Researcher: The target is a RelE/ParE family toxin from a type II toxin-antitoxin system. Its site spans strands, helices and connecting loops, and the binder is an antibody Fv.

Target: MCAQVKRLIFRAAATADLRAIARSTRADWGDEQAATYVAALRLSIKSLLQFGQRFPQHEETHRGLRKMRSGHHLVFYLVADDVVEIVRILHERMDTGARLGE

Starting Fv: VH: QVQLQESGPGLVKPSETLSLTCTVSGYSISSGNFWGWIRQPPGKGLEWIGSIFHSGRTYYNPSLKTRVTISVDTSKNQFSLKLSSVTAADTAVYYCARSQEDKDWGVVGSLSDLDIWGQGTMVTVSS VL: QSALTQPPSASGSPGQSVTISCTGTSSDGDAGDGVSWYQQHPGKAPKLMIYEVDERPSGVPDRFSGSKSGNTASLTVSGLQAEDEADYYCSSETSDRTVVFGGGTKLTVL

The two are predicted to dock like this:
């Protein structure tokens, strides 16, 4: 049984969200501040491998969907025995209900 | 080098079950990738069938999911496809493929980023 | 997102550039989908040429480039060579984790 190592998996939408965040933070703050912000986001997301069940569930759209804040973004994710699945990464001011339905 | 090879019967009778195995060499199937099955009817385009993680987690094409089972055997470094109740419409070249890992994040990315493919095996559904 | 639409054919002369489009049919917007592109020569397995809209795998020449605007992705092949004659497929993952392929484009080098 080699299935004990939990991995991060990204939905395509979450990968696209990350690229959009990196692009907009470079546009708004320049390369160095954007790199710092994205690095912090990466660490927060990786921490979900250990601490993902400590954040509250976001019950209105998906059973088991959880949310974690990192800076000005909300990371929406699912925790299973084998993976932490990153579903979306949305700005805190976005209409998360509509975006999670995409 | 990493190689994927499909194996299984090339001829299947209608209403029976198509069964294929993909053998992965030069790379551990448990390394955190998704492993996919894709088919291509003669002269037509590509159709994704489904993908599996080494834990058994699967995602299926909704149009096929009532007939499809994908499984993994990590001890043999293999994953398999079963497609039940086949018809002539299931005649195709069947490929297995690996979804690549996103190296910047060390995570499994999109299921559609299939960086290594087998050579494909033709399966004909005929009486 | 249900389907990806590609032109059935494209052509160009050696040394020129050709662009192949891939258009989604359901939602618009720049979030949600990464797009990948595959090259397939007759009798061969597809080869990944572009992923995540504009990233090239190791070993793919930089004359293959990708872009996206709205719900249309594009593959540009510059400096056309005879070996670029092949079928090209786009692909993306939908929000419900379904992989979809475009119908394919036969690229002819004149």
């Amino acid at each position: 049984m080699c299935a004990q190592v939990k991995r991060l998996i990204f939905r395509a939408a979450a990968t696209a969200d990350l690229r959009a965040i990196a692009r907009s933070t470079r546009a708004d703050w320049g390369d160095e501040q954007a790199a710092t912000y994205v690095a912090a986001l990466r660490l927060s997301i990786k921490s979900l491998l250990q601490f993902g069940q400590r954040f509250p569930q976001h019950e209105e759209t998906h059973r088991g969907l959880r949310k974690m804040r990192s800076g000005h973004h909300l990371v929406f994710y699912l925790v299973a025995d084998d993976v932490v699945e990153i579903v979306r990464i949305l700005h805190e001011r976005m209409d998360t209900g509509a975006r999670l339905g995409e | 080098q990493v190689q994927l090879q499909e194996s299984g019967p090339g001829l299947v009778k209608p209403s029976e079950t198509l069964s294929l195995t993909c053998t992965v060499s030069g790379y551990s199937i448990s390394s955190g990738n998704f492993w996919g099955w894709i088919r291509q009817p003669p002269g037509k385009g590509l159709e994704w069938i489904g993908s599996i993680f080494h834990s058994g987690r699967t995602y299926y094409n909704p149009s096929l999911k009532t007939r499809v089972t994908i499984s993994v055997d990590t001890s043999k470094n293999q994953f398999s496809l079963k497609l039940s109740s086949v018809t002539a419409a299931d005649t195709a070249v069947y490929y297995c493929a690996r979804s690549q890992e996103d190296k910047d994040w060390g995570v499994v990315g999109s299921l559609s980023d299939l960086d290594i493919w087998g050579q494909g095996t033709m399966v004909t559904v005929s009486s | 997102q249900s389907a990806l639409t590609q032109p059935p054919s494209a052509s160009g002369s050696p040394g020129q550039s050709v662009t192949i489009s891939c258009t989604g049919t359901s939602s618009d917007g720049d979030a949600g989908d990464g797009v990948s592109w595959y090259q397939q020569h007759p009798g061969k397995a597809p080869k990944l040429m572009i992923y995540e809209v504009d990233e090239r795998p190791s070993g793919v020449p930089d004359r293959f480039s990708g872009s996206k605007s709205g719900n249309t992705a594009s593959l540009t092949v510059s400096g056309l060579q005879a070996e670029d004659e092949a079928d090209y497929y786009c692909s993306s993952e939908t929000s419900d984790r379904t992989v979809v392929f475009g119908g394919g484009t036969k690229l002819t080098v004149l």

Modeller: All structures and binding effects here are predictions and may be mistaken. Numbering is sequential along each chain, with no antibody scheme. The heavy chain covers target R7 to F10, D82 and V83, while the light chain reaches target A12, T15, R19 and E85. Each mutant is made from and compared with the template, the best design so far.

Researcher: What happens with heavy-chain F34I and V108A?

Modeller: The mutant comes out far behind in the prediction. Both original side chains rest against target I9, and heavy-chain V108 pairs its backbone with target L8 and F10. Shrinking them may remove support, but the mutant cannot be placed reliably.

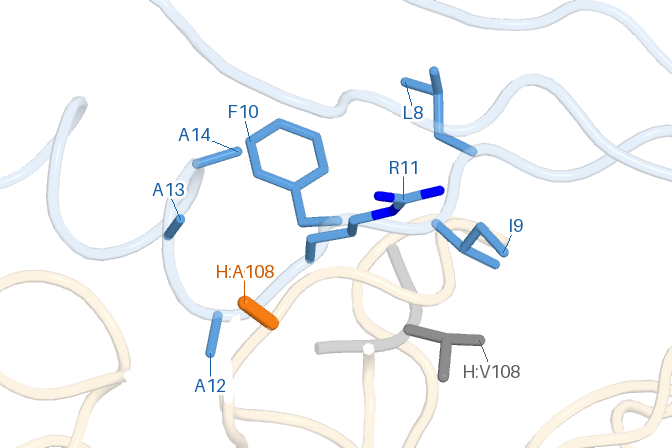
Heavy-chain V108A overlaid on the template's pose near target L8 to A14, with the old side chain gray, the new orange and target residues blue. These views use one predicted model apiece and draw its polar contacts as dashes; a bond that most other predictions lack is treated as absent in the text.

Researcher: And heavy-chain H54D with light-chain G34L?

Modeller: The modelled interface improves, making this the template. Glycine only grazes target A12, whereas leucine lies against A12, T15 and A16, plausibly covering exposed helix surface. Heavy-chain position 54 has no stable contact either way, and target R7 loses its bonds to heavy-chain S31 and E101. Neither replacement can take sole credit.

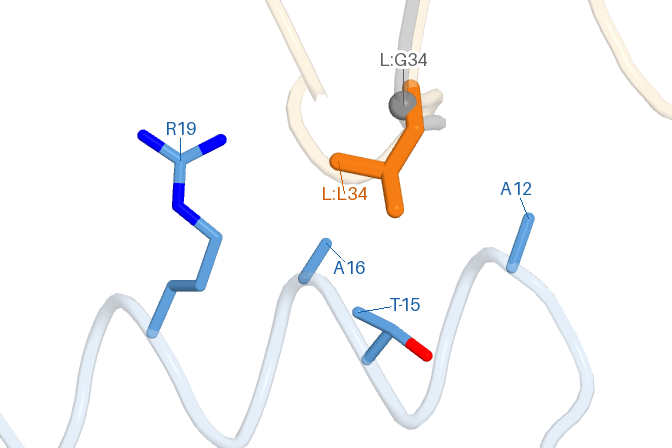
Light-chain G34L beside target A12, T15, A16 and R19.

Researcher: What about heavy-chain R57N and V107T?

Modeller: The modelled interface deteriorates sharply. Asparagine gives up arginine's salt bridge to target D82 and most of its contact with V83. Threonine, more polar than valine, keeps target L8 but loses F10. Either loss could matter.

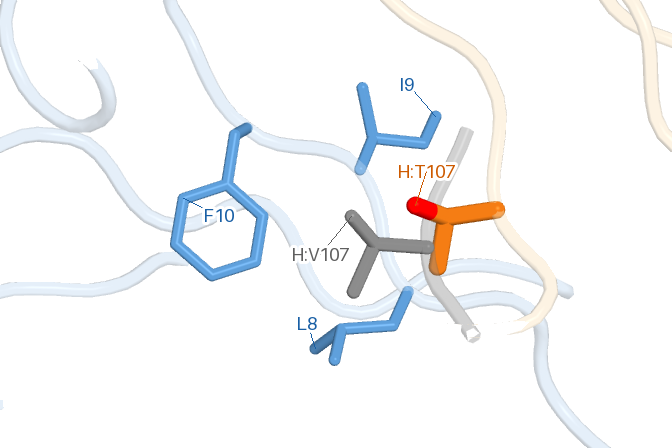
Heavy-chain V107T with target L8, I9 and F10.

Researcher: Heavy-chain F53Y with V107I?

Modeller: That pair falls behind in the prediction. Tyrosine keeps target R7 and V83 and adds I9, while isoleucine still meets target L8 and F10. The contacts do not explain the setback.

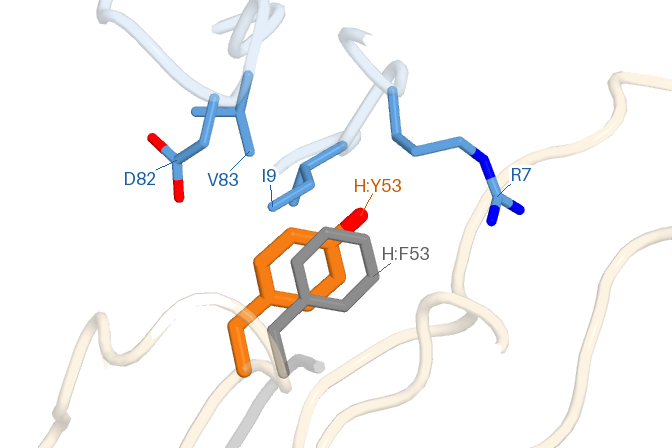
Heavy-chain F53Y near target R7, I9, D82 and V83.

Researcher: How does heavy-chain S99T fare?

Modeller: It comes out ahead in the prediction and becomes the template. Neither side chain steadily touches the target, but the backbone of heavy-chain G109 gains hydrogen bonds to target A12 and T15, while heavy-chain V108 leaves target I9. The branched threonine may act by reshaping the CDR-H3 loop.

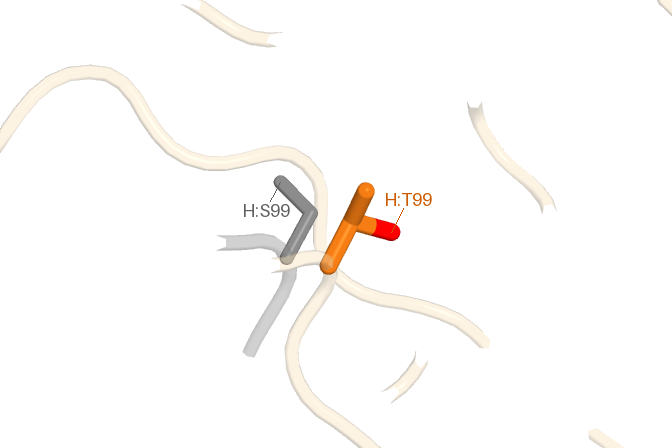
Heavy-chain S99T, with no target residue close enough to draw.

Researcher: Heavy-chain F53L with light-chain G32M?

Modeller: The prediction is about level, so the template stays. Leucine only brushes target R7, D82 and V83, and light-chain position 32 remains unengaged. Heavy-chain G109 loses its hydrogen bonds, but heavy-chain S30 gains one to target R7, and heavy-chain V108 switches its backbone pairing from target F10 to L8. These shifts may cancel.

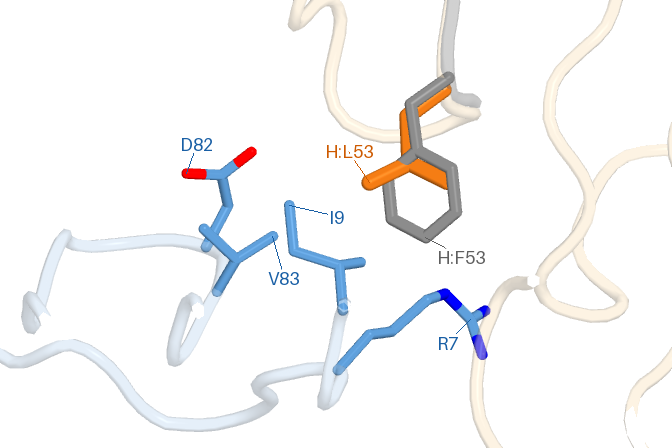
Heavy-chain F53L beside target R7, I9, D82 and V83.

Researcher: What of heavy-chain W105F with light-chain R97K?

Modeller: The modelled interface deteriorates. Phenylalanine keeps tryptophan's neighbours, target F10, L18, R42, I45 and K46, and adds L8. Lysine retains the hydrogen bond to target F10's backbone but loses arginine's packing against R11 and salt bridge to E85. Those losses are a plausible cause, though the smaller ring may contribute.

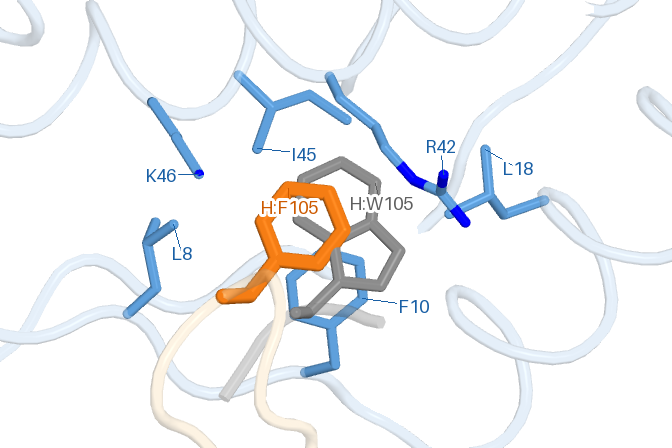
Heavy-chain W105F among target L8, F10, L18, R42, I45 and K46.

Researcher: And heavy-chain F53L paired with Q100I?

Modeller: The modelled interface holds about even, and neither replacement is kept. Leucine retains target R7 but loses V83, and heavy-chain position 100 has no lasting contact in either form. Heavy-chain G109 again loses its bonds, perhaps offset by heavy-chain S30 reaching target R7 and heavy-chain V108 regaining target I9.

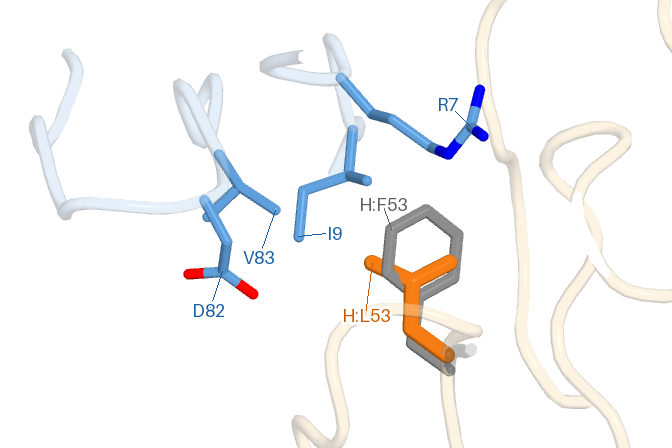
Heavy-chain F53L with target R7, I9, D82 and V83.

Researcher: Heavy-chain S55L and Y59I?

Modeller: This mutant comes out behind in the prediction. Leucine still touches target D82 but lacks serine's hydroxyl to hydrogen-bond with it, and isoleucine loses tyrosine's glancing contact with target I9 and E85. The template's salt bridges from heavy-chain D54 to target R7 and heavy-chain R57 to target D82 also vanish, suggesting a disturbed polar network.

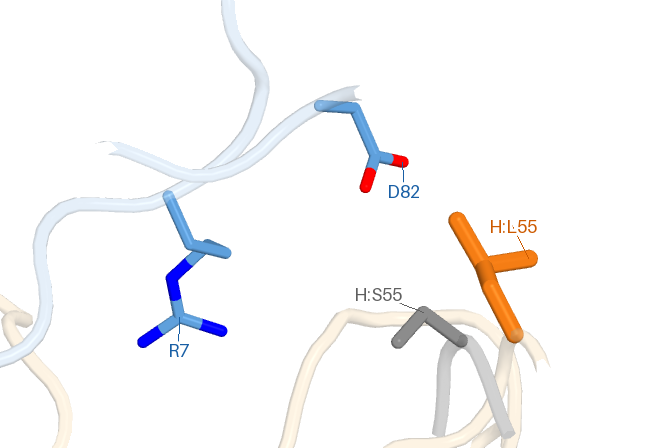
Heavy-chain S55L near target R7 and D82.

Researcher: What does light-chain A31L do?

Modeller: It leaves the prediction essentially unchanged and is not adopted. Neither alanine nor leucine settles against the target, so the extra bulk apparently goes unused.

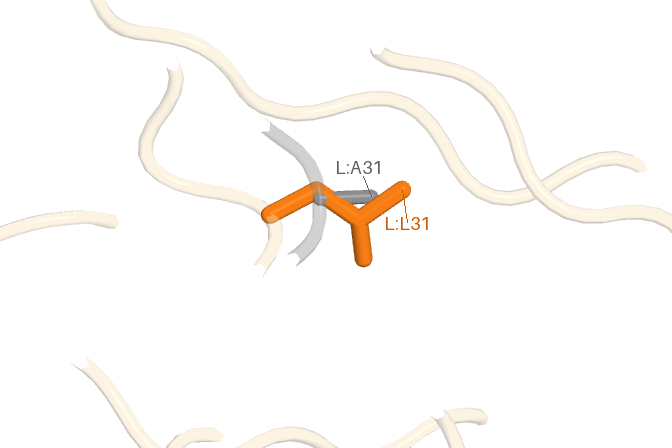
Light-chain A31L, with no target residue within drawing range.

Researcher: Heavy-chain Y59W with D104G?

Modeller: Together they land far behind in the prediction. Tryptophan loses the faint contact with target I9 and E85, and glycine loses aspartate's backbone hydrogen bond to target R42. Heavy-chain R57 swings from target D82 to E85, and heavy-chain G109 loses its bonds. Glycine may loosen the loop, but the two effects cannot be separated.

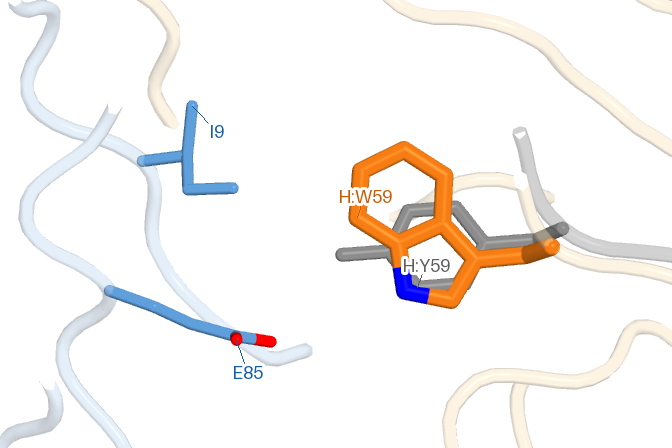
Heavy-chain Y59W with target I9 and E85.

Researcher: And heavy-chain W105E?

Modeller: The modelled interface deteriorates. Glutamate keeps none of tryptophan's packing, and hydrogen bonds rearrange along the loop. A charged carboxylate probably suits the hydrophobic surface of target F10, L18 and I45 poorly, despite R42 and K46 nearby.

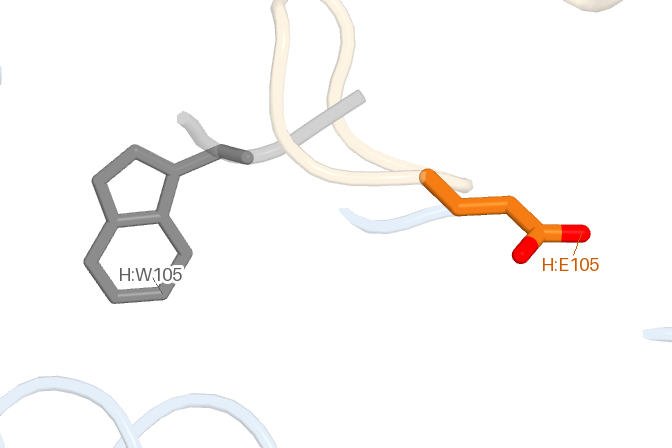
Heavy-chain W105E, with the old binder overlaid on the new pose and no target residue near enough to draw.

Researcher: How about heavy-chain G109P?

Modeller: The prediction puts it far behind. Proline touches target T15 but loses glycine's backbone bonds to A12 and T15, while target F10 loses its bonds to heavy-chain V108 and light-chain R97. Proline lacks an amide hydrogen and restricts backbone shape, which likely obstructs this pairing.

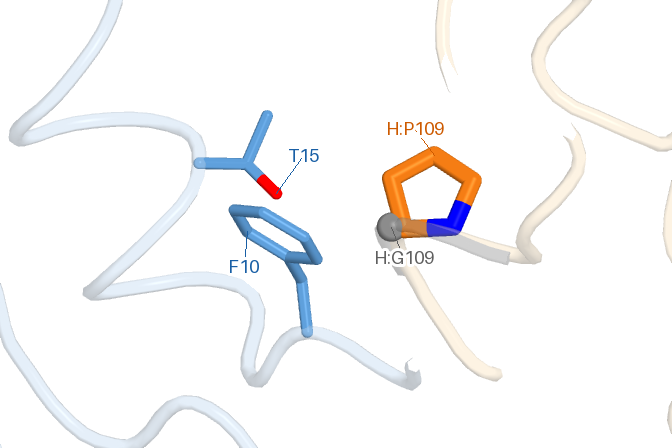
Heavy-chain G109P beside target F10 and T15.

Researcher: Heavy-chain Q100I together with E101I?

Modeller: The modelled interface improves, and both enter the template. Neither position holds a target contact before or after. Heavy-chain F53 gains target I9, while backbone pairing from heavy-chain V108 and G109 to target F10 and A12 is lost. These contacts offer no clear explanation, so the effect may be indirect.

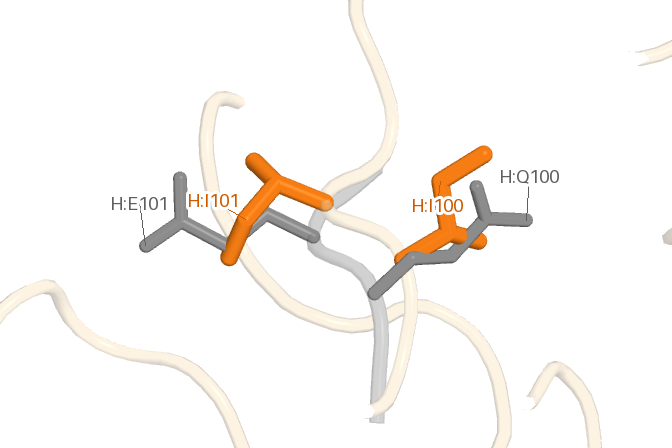
Heavy-chain Q100I and E101I, with no target residue close enough to show.

Researcher: What about heavy-chain F34I with light-chain D28T?

Modeller: It ends up behind in the prediction. Isoleucine loses phenylalanine's contact with target I9, while light-chain position 28 stays unengaged. Both mutants containing heavy-chain F34I suffer, suggesting that the ring's reach matters, though neither isolates it.

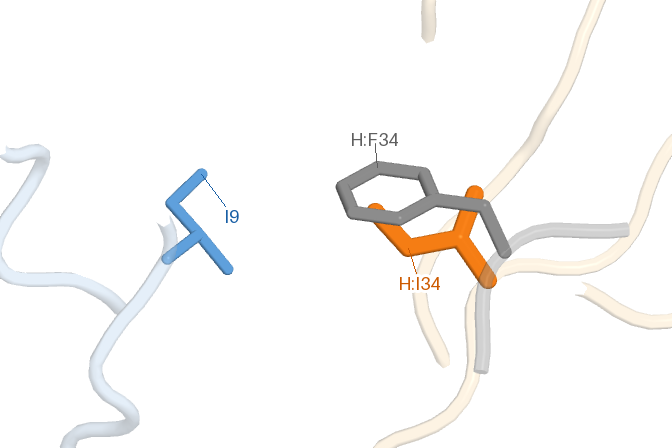
Heavy-chain F34I near target I9.

Researcher: And light-chain D28L alone?

Modeller: The prediction roughly ties with the template, which stays. Neither residue engages the target. Light-chain R97 no longer holds its charge near the like charge of target R11, without evident benefit.

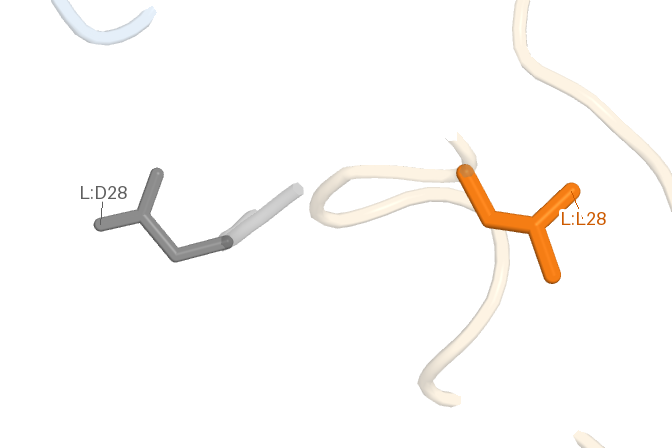
Light-chain D28L, with the old binder overlaid on the new pose and no target residue in drawing range.

Researcher: Heavy-chain F53G?

Modeller: The modelled interface deteriorates greatly. Glycine removes the ring lying against target R7, I9 and V83. Since mutants with leucine here stay level, hydrophobic bulk seems more important than aromaticity.

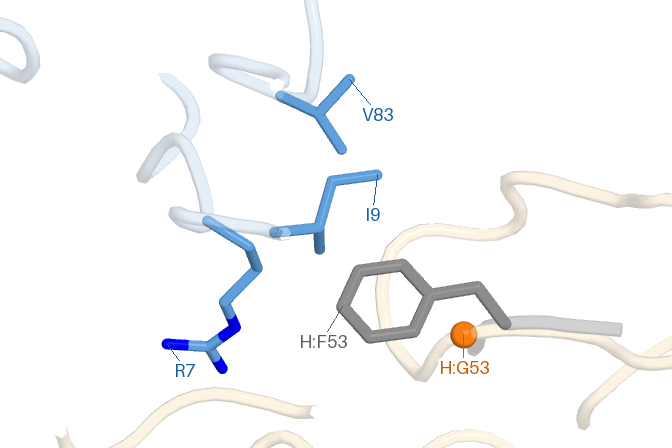
Heavy-chain F53G with target R7, I9 and V83.

Researcher: Heavy-chain R57M with light-chain D54E?

Modeller: This pair comes out behind in the prediction. Methionine touches target I9 and V83 but cannot form the salt bridge to D82. Glutamate keeps aspartate's charge yet loses its bridge to target R19, perhaps through its extra length. Target R19 also loses bonds to light-chain E52 and E55, though it gains a bridge to heavy-chain D102.

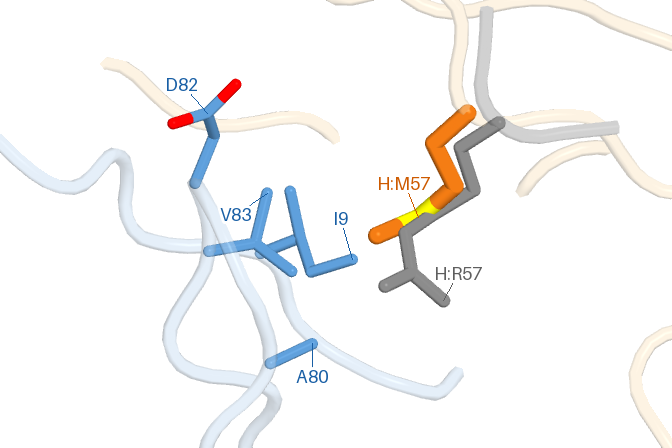
Heavy-chain R57M among target I9, A80, D82 and V83.

Researcher: Which design is best overall?

Modeller: The template carrying heavy-chain H54D, S99T, Q100I and E101I with light-chain G34L. It is far ahead of the start in the prediction, with a confidently modelled interface.

Its sequence: VH: QVQLQESGPGLVKPSETLSLTCTVSGYSISSGNFWGWIRQPPGKGLEWIGSIFDSGRTYYNPSLKTRVTISVDTSKNQFSLKLSSVTAADTAVYYCARTIIDKDWGVVGSLSDLDIWGQGTMVTVSS VL: QSALTQPPSASGSPGQSVTISCTGTSSDGDAGDLVSWYQQHPGKAPKLMIYEVDERPSGVPDRFSGSKSGNTASLTVSGLQAEDEADYYCSSETSDRTVVFGGGTKLTVL

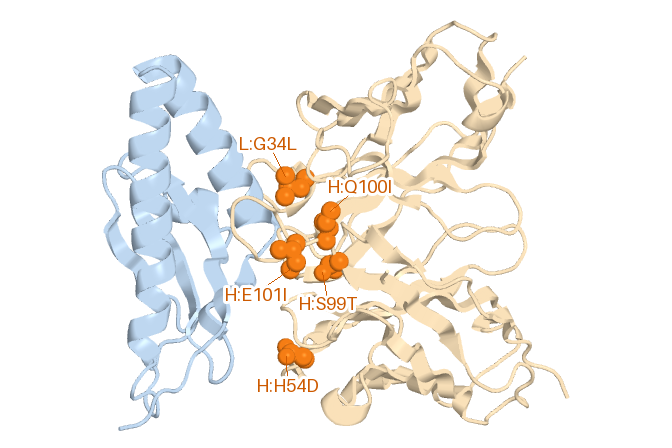
The final complex, with the target pale blue, the binder pale orange and side chains differing from the start as orange spheres.

Researcher: What does this target want from a binder?

Modeller: The predictions favor a hydrophobic centre: heavy-chain W105 against target F10, L18 and I45, heavy-chain V107 against target L8 and F10, and heavy-chain F34 and F53 around target I9. Light-chain leucine at 34 extends that packing along the helix.

Around it, they favor complementary polar groups. Heavy-chain S55 and R57 meet target D82, heavy-chain D54 meets target R7, light-chain R97 meets target E85, and the acidic light-chain E52, D54 and E55 surround target R19. They also favor threonine at heavy-chain 99 and the isoleucine pair at 100 and 101, without direct contact.

They argue against stripping the side chain from heavy-chain 53, putting glutamate at heavy-chain 105 or placing proline at heavy-chain 109. Paired replacements that break the salt bridges to target D82, E85 or R19 also fall behind, even when charge is conserved.